User: Which surface of the target does this minibinder cover? The target is a bacterial 6-phosphogluconate dehydrogenase NADP-binding domain-containing protein.

Target: MTTIGFVGLGDMGSKMVPHLVKSGHRVIVYDVIGSRLEAMVDAGAEPADSPAGAARDAAVVISAVMSGDIQTAHLGPTGILAGLRPGSLLAVLSTTTPQLLQSIAASMPEGTHLVDAPLVGGVRYAADAALTILLAGPDAAVAIAEPVLSTFGEVVRVGPLGAGVAQKLITNVVVMAAEAGLREALDLADILGQPYETTLELLARGPMAAVTHRALDRDNPRAIRDSAVDFDVLIDAGGEGNLPISAAGRARLWAATKSGPPAPVFFDLTTHTTALPQFRS

Starting binder: SKLEKVAEDLENTVDYFLYKLGDQLAEVIRAAYAKKSDDDDEEEFEEKMMKDMMKVIAYQLGDFGFGLERVAGKLEKVLKEMADDDDN

Predicted starting complex, target first:
């Protein structure tokens, strides 16, 4: 039994916390959304009033906030770092930049440990405890983190602190280019007067099947804006001029977010909602 | 141009802030009404919901502030590069 703080109870975190509870851990959770806290309390977790509160009694603190929320959740006045106790470990699972991870590292309280451990796999993989965890950090910190993180799936040791963040950004170049490419393929279908249904069926039969099926999943809660922000993160890390495919994909996804109310979700990449303006119905 | 890219980053920072704020406030409101009963004290119900909404607003304003600092840093870097190029 280990006391674990868990900050971020969105789509991923809400599927991960129950695995820790079932493993016999005491889990103290926080999210700014009260109903998310209540759902995790119903699953056997204990609520905290702040990220710092979730960290105060924990030997291991896991952060799984959205990439846009990382700075406030860690470095804010009531952020995780304000509550870390000597000897405890912070595992940063969120997608972030090397620079922001370094800022967290520089602010870590004396006597605390830090790893980065980004996730590969979506909400369904989280629910099945079938994630791949890209664990990085000093040997001592890894030894503390690995038994806990193995609850969520396969832990892959990828190097010293920051290597997990780096590998997540590197692999996201391809994943997110494929997402933007799917939208662009449908833009070309509009230009050439071809039906989306035929294009999507053909894409689902080939090497893009996984991306196509993810985009067609009406239950996928991911907003296009979240992918657009993740493009911003990797371009900030690599330098604007060094990643031309990512720069073009970023521009296309941010343009897709401007399709108007309601805010588009991932399924909308497959519809005329996010088409080029001249083809929107 | 590099200045146009910074302006684009600012626009996207504002857009994401407004999206996240709206999304999280809607979630608070939906969750509150999903659990509301006719027997609930109306003033207590409204006070709790307002408290939860204020937590979201404060959190997202804090995050927005960090986003603006990031954009301001990029702008400063671009302006220094333009000044150095003019001197050369």
């Amino acid at each position: 039994m280990t006391t674990i703080g868990f900050v971020g109870l969105g789509d991923m975190g809400s599927k991960m916390v129950p695995h820790l509870v079932k493993s016999g851990h005491r889990v103290i959770v926080y999210d700014v959304i009260g109903s998310r806290l209540e759902a995790m309390v119903d699953a056997g977790a204990e609520p905290a009033d702040s990220p710092a509160g979730a960290a105060r009694d924990a030997a291991v603190v896991i952060s799984a906030v959205m990439s846009g929320d990382i700075q406030t959740a860690h470095l804010g006045p009531t952020g995780i770092l304000a509550g870390l106790r000597p000897g405890s470990l912070l595992a940063v699972l969120s997608t972030t930049t090397p620079q922001l991870l370094q800022s967290i590292a520089a602010s870590m309280p004396e006597g605390t440990h830090l790893v980065d451990a980004p996730l590969v796999g979506g909400v369904r993989y989280a629910a099945d405890a079938a994630l791949t965890i890209l664990l990085a950090g000093p040997d001592a910190a890894v030894a503390i983190a690995e038994p806990v993180l193995s609850t969520f799936g396969e832990v892959v040791r990828v190097g010293p602190l920051g290597a997990g963040v780096a590998q997540k950004l590197i692999t996201n170049v391809v994943v997110m280019a494929a997402e933007a490419g799917l939208r662009e393929a449908l833009d070309l279908a509009d230009i050439l007067g071809q039906p989306y249904e035929t294009t999507l069926e053909l894409l689902a039969r080939g090497p893009m099947a996984a991306v196509t099926h993810r985009a067609l999943d009406r239950d996928n809660p991911r907003a296009i804006r979240d992918s657009a922000v993740d493009f911003d993160v990797l371009i900030d890390a690599g330098g604007e001029g060094n990643l031309p495919i990512s720069a073009a994909g970023r521009a296309r996804l941010w343009a897709a977010t401007k399709s108007g109310p309601p805010a588009p979700v991932f399924f909308d990449l497959t519809t005329h909602t996010t088409a080029l303006p001249q083809f929107r119905s | 141009s590099k200045l146009e890219k910074v302006a684009e980053d600012l626009e996207n920072t504002v857009d994401y802030f407004l999206y996240k704020l709206g999304d999280q406030l809607a979630e608070v409101i939906r969750a509150a009404y999903a659990k509301k009963s006719d027997d609930d004290d109306e003033e207590e119900f409204e006070e709790k919901m307002m408290k939860d909404m204020m937590k979201v607003i404060a959190y997202q304003l804090g995050d927005f502030g960090f986003g603006l600092e990031r954009v301001a840093g990029k702008l400063e870097k671009v302006l220094k590069e333009m000044a150095d190029d003019d001197d050369n």

Reply: The binder's two helices lie across several target helices and loops, a surface that mixes charged side chains with hydrophobic patches. All structures and outcomes here are computed, not measured.

User: The first trial mutates the binder's second helix, with Gln60→Arg. How does it fare?

Reply: It comes out level in the prediction, so the starting design remains the running best. Gln60 only grazes target Asp69, whereas arginine forms a salt bridge with it. However, binder Lys5 loses its packing and salt bridge with target Glu240, which may offset that gain.

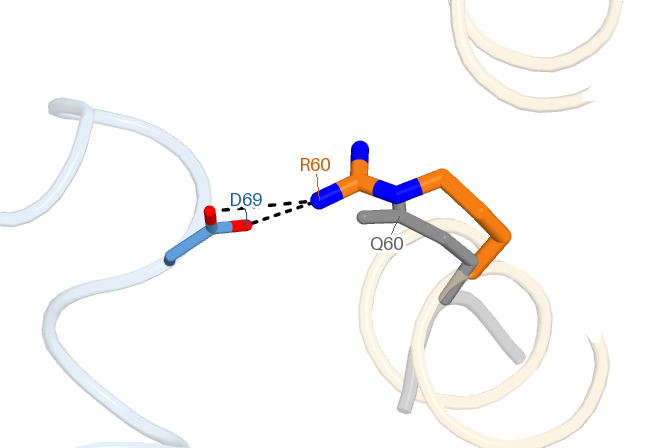
Gln60→Arg near target Asp69, with the old side chain gray, the new one orange and target residues blue. The close-ups each come from a single predicted structure, whose polar contacts are dashed; the text goes by what most predictions agree on, which may be fewer bonds.

User: What about Val56→Tyr, on the same helix?

Reply: That comes out behind in the prediction and is dropped. Valine lightly touches target Val32 and Ile33. The variant cannot be placed reliably, so crowding by the larger ring is only a guess.

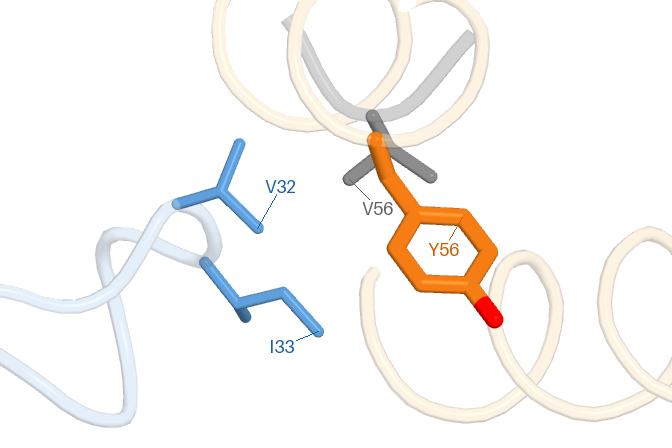
Val56→Tyr beside target Val32 and Ile33.

User: And Glu27→Gln, on the first helix?

Reply: The prediction puts it behind the running best. Glu27 rests against target Ile33 and pairs with target Arg36. Glutamine is similar in size but neutral, so the charge probably matters, although the variant's pose is uncertain.

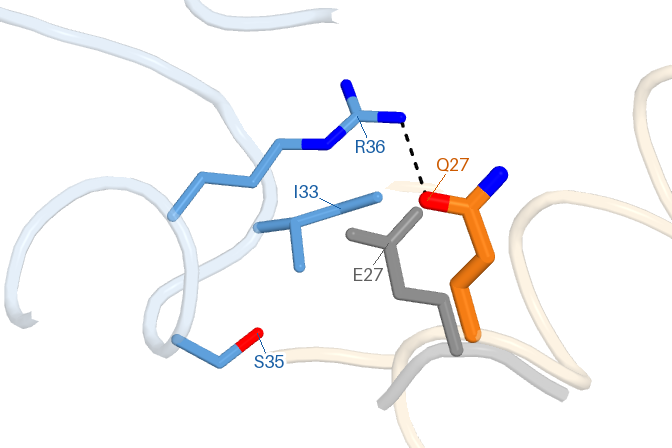
Glu27→Gln with target Ile33, Ser35 and Arg36.

User: How does Glu27→Tyr compare?

Reply: It comes out far behind in the prediction, and Glu27 stays. Again no dependable pose emerges. Tyrosine also lacks the charge to pair with target Arg36, and its bulk may add a further cost.

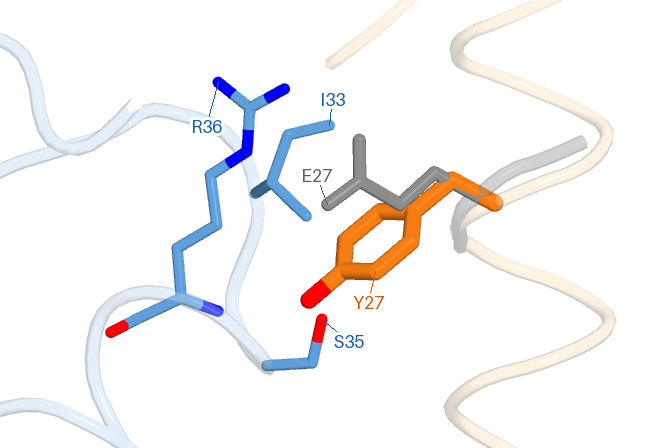
Glu27→Tyr laid onto the earlier design's pose, with target Ile33, Ser35 and Arg36.

User: What happens with Asp63→Thr/Phe66→Asp, on the second helix?

Reply: This pair comes out far ahead in the prediction and becomes the running best. Asp63 hydrogen-bonds to target Thr72 but holds a negative charge close to target Asp69. Neutral threonine packs against that aspartate instead. At binder position 66, phenylalanine leans on target Gln71 and Thr72, while aspartate hydrogen-bonds to both and still packs against the glutamine. Relieved repulsion and better polar pairing are both plausible, but neither mutation is tested alone.

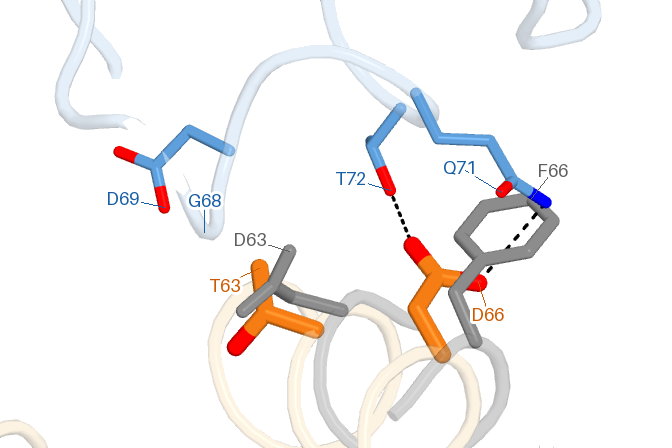
Asp63→Thr/Phe66→Asp with target Gly68, Asp69, Gln71 and Thr72.

User: And the neighboring Gly62→Ala?

Reply: Alanine comes out ahead in the prediction and is carried forward. Like glycine, it only brushes target Thr72, but binder Thr63 now packs against that residue. Alanine favors a helix more than glycine does, so it may steady this stretch.

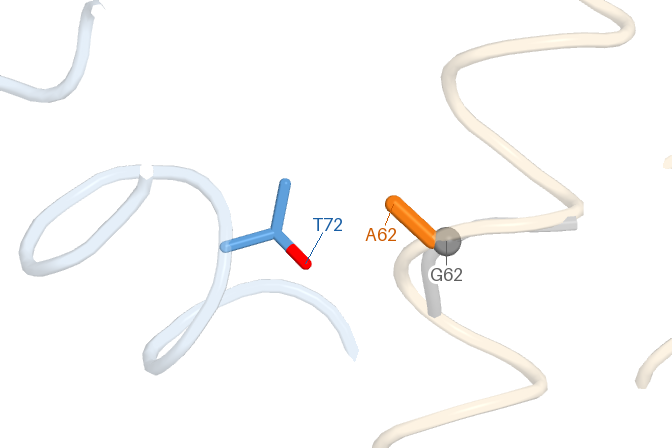
Gly62→Ala beside target Thr72.

User: What does Gln60→Arg do on this background?

Reply: This time it comes out ahead in the prediction and joins the running best. Gln60 has no lasting target contact here, and arginine bridges to target Asp69. Binder Lys20 also gains packing against target Met66 and a salt bridge with target Asp226. The earlier removal of binder Asp63 may leave arginine freer to engage the target, though the backgrounds differ in other ways too.

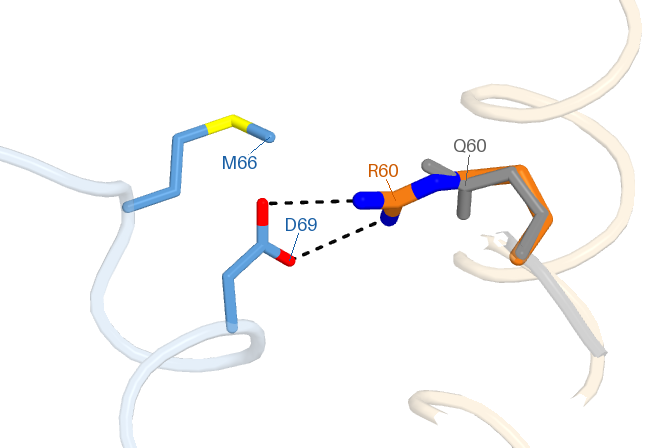
Gln60→Arg with target Met66 and Asp69.

User: How about Met54→Glu, on the second helix?

Reply: The prediction is essentially unchanged, so methionine stays. Neither side chain keeps in contact with the target, which probably explains the indifference.

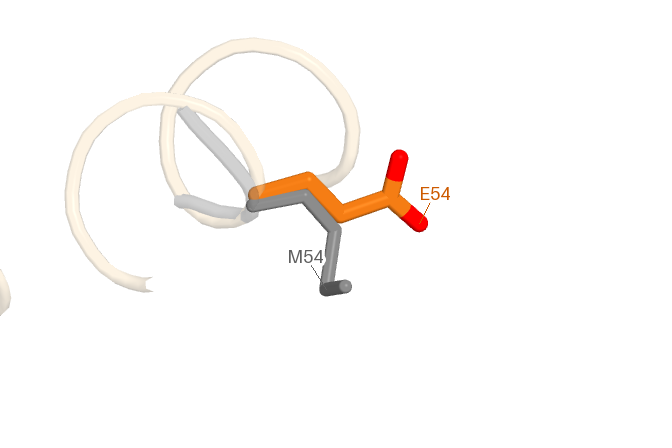
Met54→Glu, with no target residue close enough to draw.

User: And Arg60→Trp?

Reply: It falls far behind in the prediction, and arginine is retained. Tryptophan lies against target Asp69 but cannot form the salt bridge. Elsewhere, binder Lys20 loses target Met66, binder Arg70 loses its bridge to target Asp236, and binder Thr63 trades packing for a hydrogen bond with target Thr72. New packing by binder Tyr19 and Val56 does not compensate. The acidic site appears to prefer an opposite charge to a large ring.

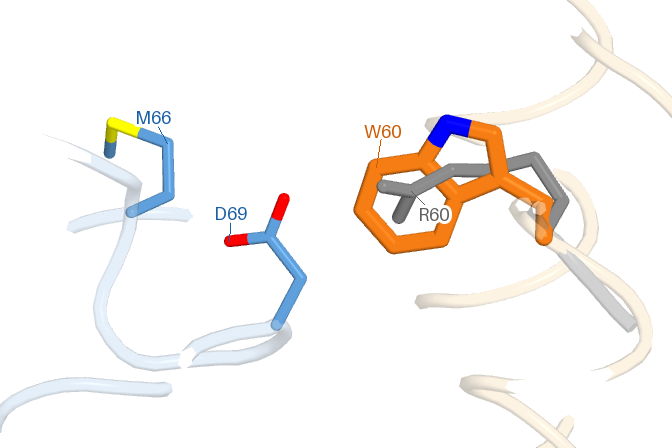
Arg60→Trp with target Met66 and Asp69.

User: What comes of Val28→Trp, on the first helix?

Reply: This trial comes out behind in the prediction and is set aside. Valine just reaches target Ile33, while tryptophan finds no stable partner despite its size. Binder Asp15 also stops packing against target Trp254, perhaps because the helix shifts.

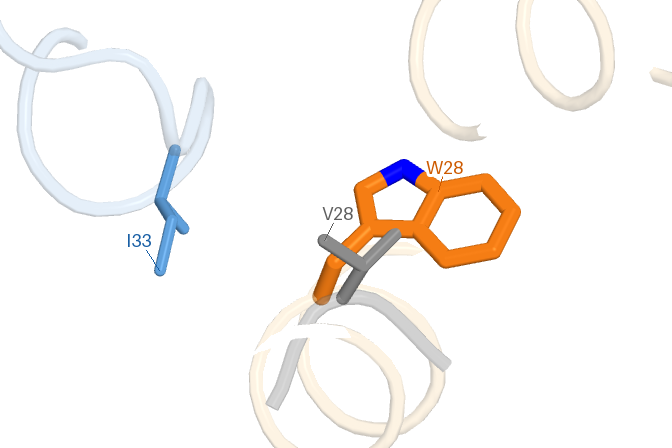
Val28→Trp near target Ile33.

User: And Glu8→Tyr, near that helix's start?

Reply: It ties with the running best in the prediction and is not kept. In the running best, Glu8 only skims target Arg250, whereas tyrosine packs against it. Binder Lys5 gains packing with target Glu240, and binder Glu81 no longer sits near that like charge. These apparent gains leave the tie unexplained.

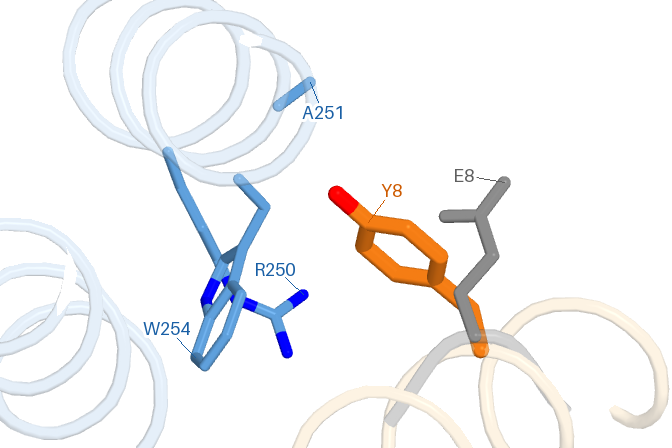
Glu8→Tyr with target Arg250, Ala251 and Trp254.

User: How does Tyr16→Glu/Glu27→Met do, on the same helix?

Reply: Together they come out behind in the prediction, so neither is kept. Tyr16 packs against target Arg225, Val229 and Trp254 and hydrogen-bonds to target Asp226. Glutamate replaces all that with a salt bridge to target Arg225. Binder Met27 keeps the contact with target Ile33 but cannot pair with target Arg36, and binder Asp15 slips off target Trp254. Either mutation, or both, could be responsible.

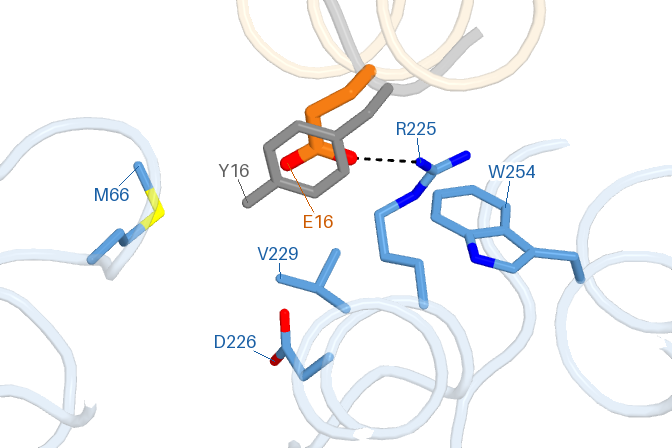
Tyr16→Glu with target Met66, Arg225, Asp226, Val229 and Trp254.

User: What about Tyr19→Trp/Val56→Ile, one on each helix?

Reply: They come out level in the prediction, and the running best stands. Tyr19 lies against target Arg225 and Ala263, while tryptophan covers target Ala223, Arg225 and Asp226. Isoleucine turns valine's light touch on target Val32 and Ile33 into packing. Binder Lys5 and Lys55 gain contacts, but binder Asp15 loses its packing with target Trp254. The added contact brings no clear predicted benefit.

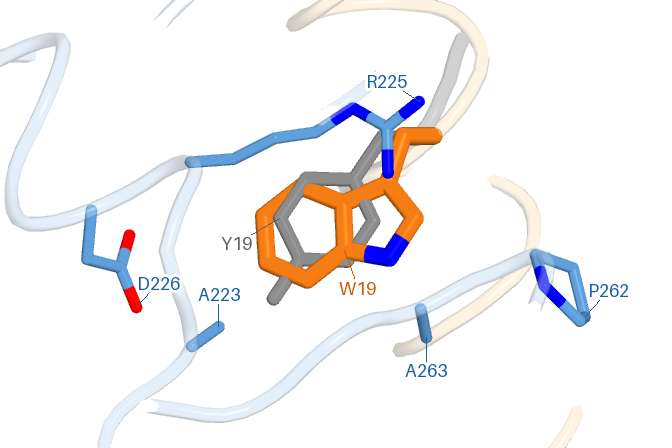
Tyr19→Trp with target Ala223, Arg225, Asp226, Pro262 and Ala263.

User: And Lys35→Arg, late in the first helix?

Reply: The prediction shows no real difference, so lysine stays. Both form a salt bridge with target Glu38, suggesting that either positive side chain serves.

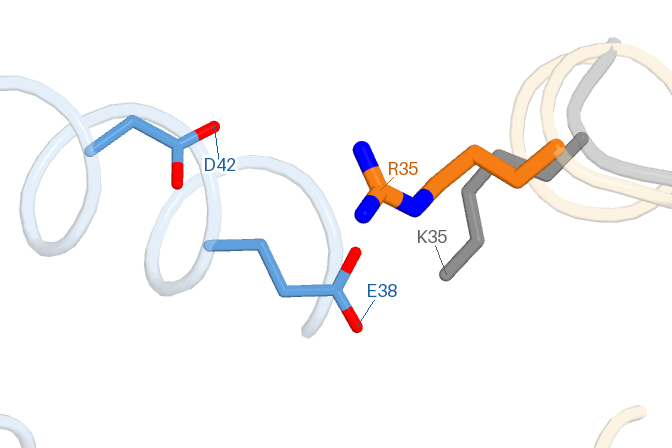
Lys35→Arg with target Glu38 and Asp42.

User: What does Asp52→Glu do on the second helix?

Reply: It comes out even in the prediction and is not adopted. Aspartate has no persistent target contact, and the longer glutamate only grazes target Val32 and Gly34, probably too lightly to matter.

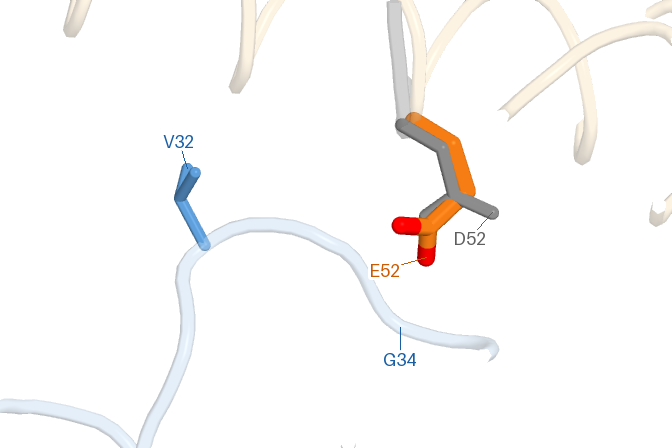
Asp52→Glu near target Val32 and Gly34.

User: And Lys77→Arg, further along?

Reply: Neither version comes out ahead in the prediction, so lysine remains. It scarcely reaches target Glu240, and arginine holds no steady contact, so this position seems peripheral.

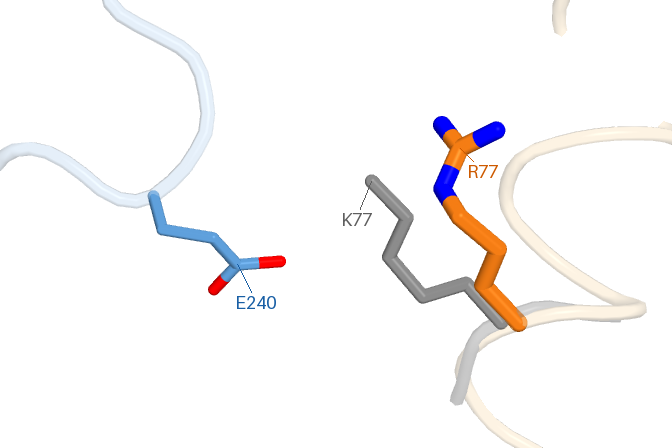
Lys77→Arg near target Glu240.

User: How does Ala62→Gln fare?

Reply: It draws level in the prediction, and alanine stays. Glutamine packs against target Thr72, which alanine merely brushes. Both residues suit helices, which fits the idea that backbone stability matters more here than direct contact.

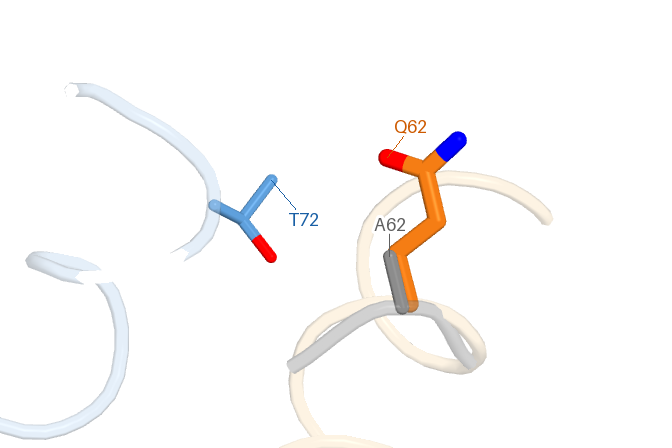
Ala62→Gln beside target Thr72.

User: Which design is best overall?

Reply: The one carrying Gln60→Arg/Gly62→Ala/Asp63→Thr/Phe66→Asp. It comes out far ahead of the start in the prediction, with a confidently modelled interface.

Final binder: SKLEKVAEDLENTVDYFLYKLGDQLAEVIRAAYAKKSDDDDEEEFEEKMMKDMMKVIAYRLATFGDGLERVAGKLEKVLKEMADDDDN

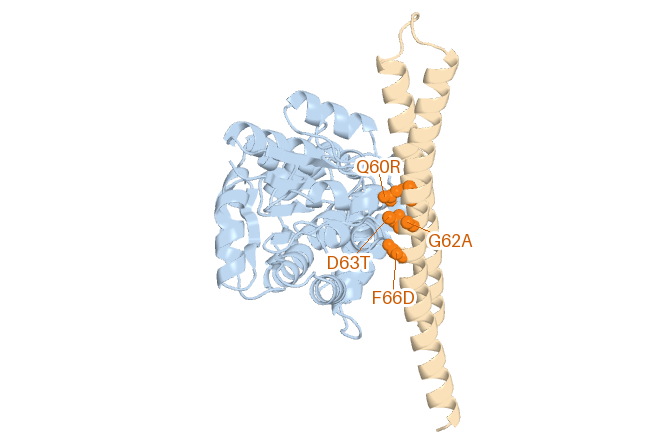
The final complex, with the target pale blue, the binder pale orange and side chains that differ from the start as orange spheres.

User: So what does this target want from a binder?

Reply: Facing target Asp69, Gln71 and Thr72, the predictions favor arginine at binder position 60, a helix-friendly residue at 62, and neutral threonine at 63 together with hydrogen-bonding aspartate at 66. Binder Tyr59 packs alongside them, and binder Arg70 and Lys74 pair with target Asp236, although these residues go untested.

On the first helix, the predictions favor keeping an acid at binder position 27 for target Arg36, and accept lysine or arginine at 35 for target Glu38. The binder's aromatic residues at 16 and 19 cover the patch around target Arg225, supported by binder Asp15 and Lys20 through salt bridges.

The predictions argue against large aromatics at binder positions 27, 28, 56 and 60, and probably against an acid at 63, close to target Asp69. Extra contact at the edges offers little predicted gain.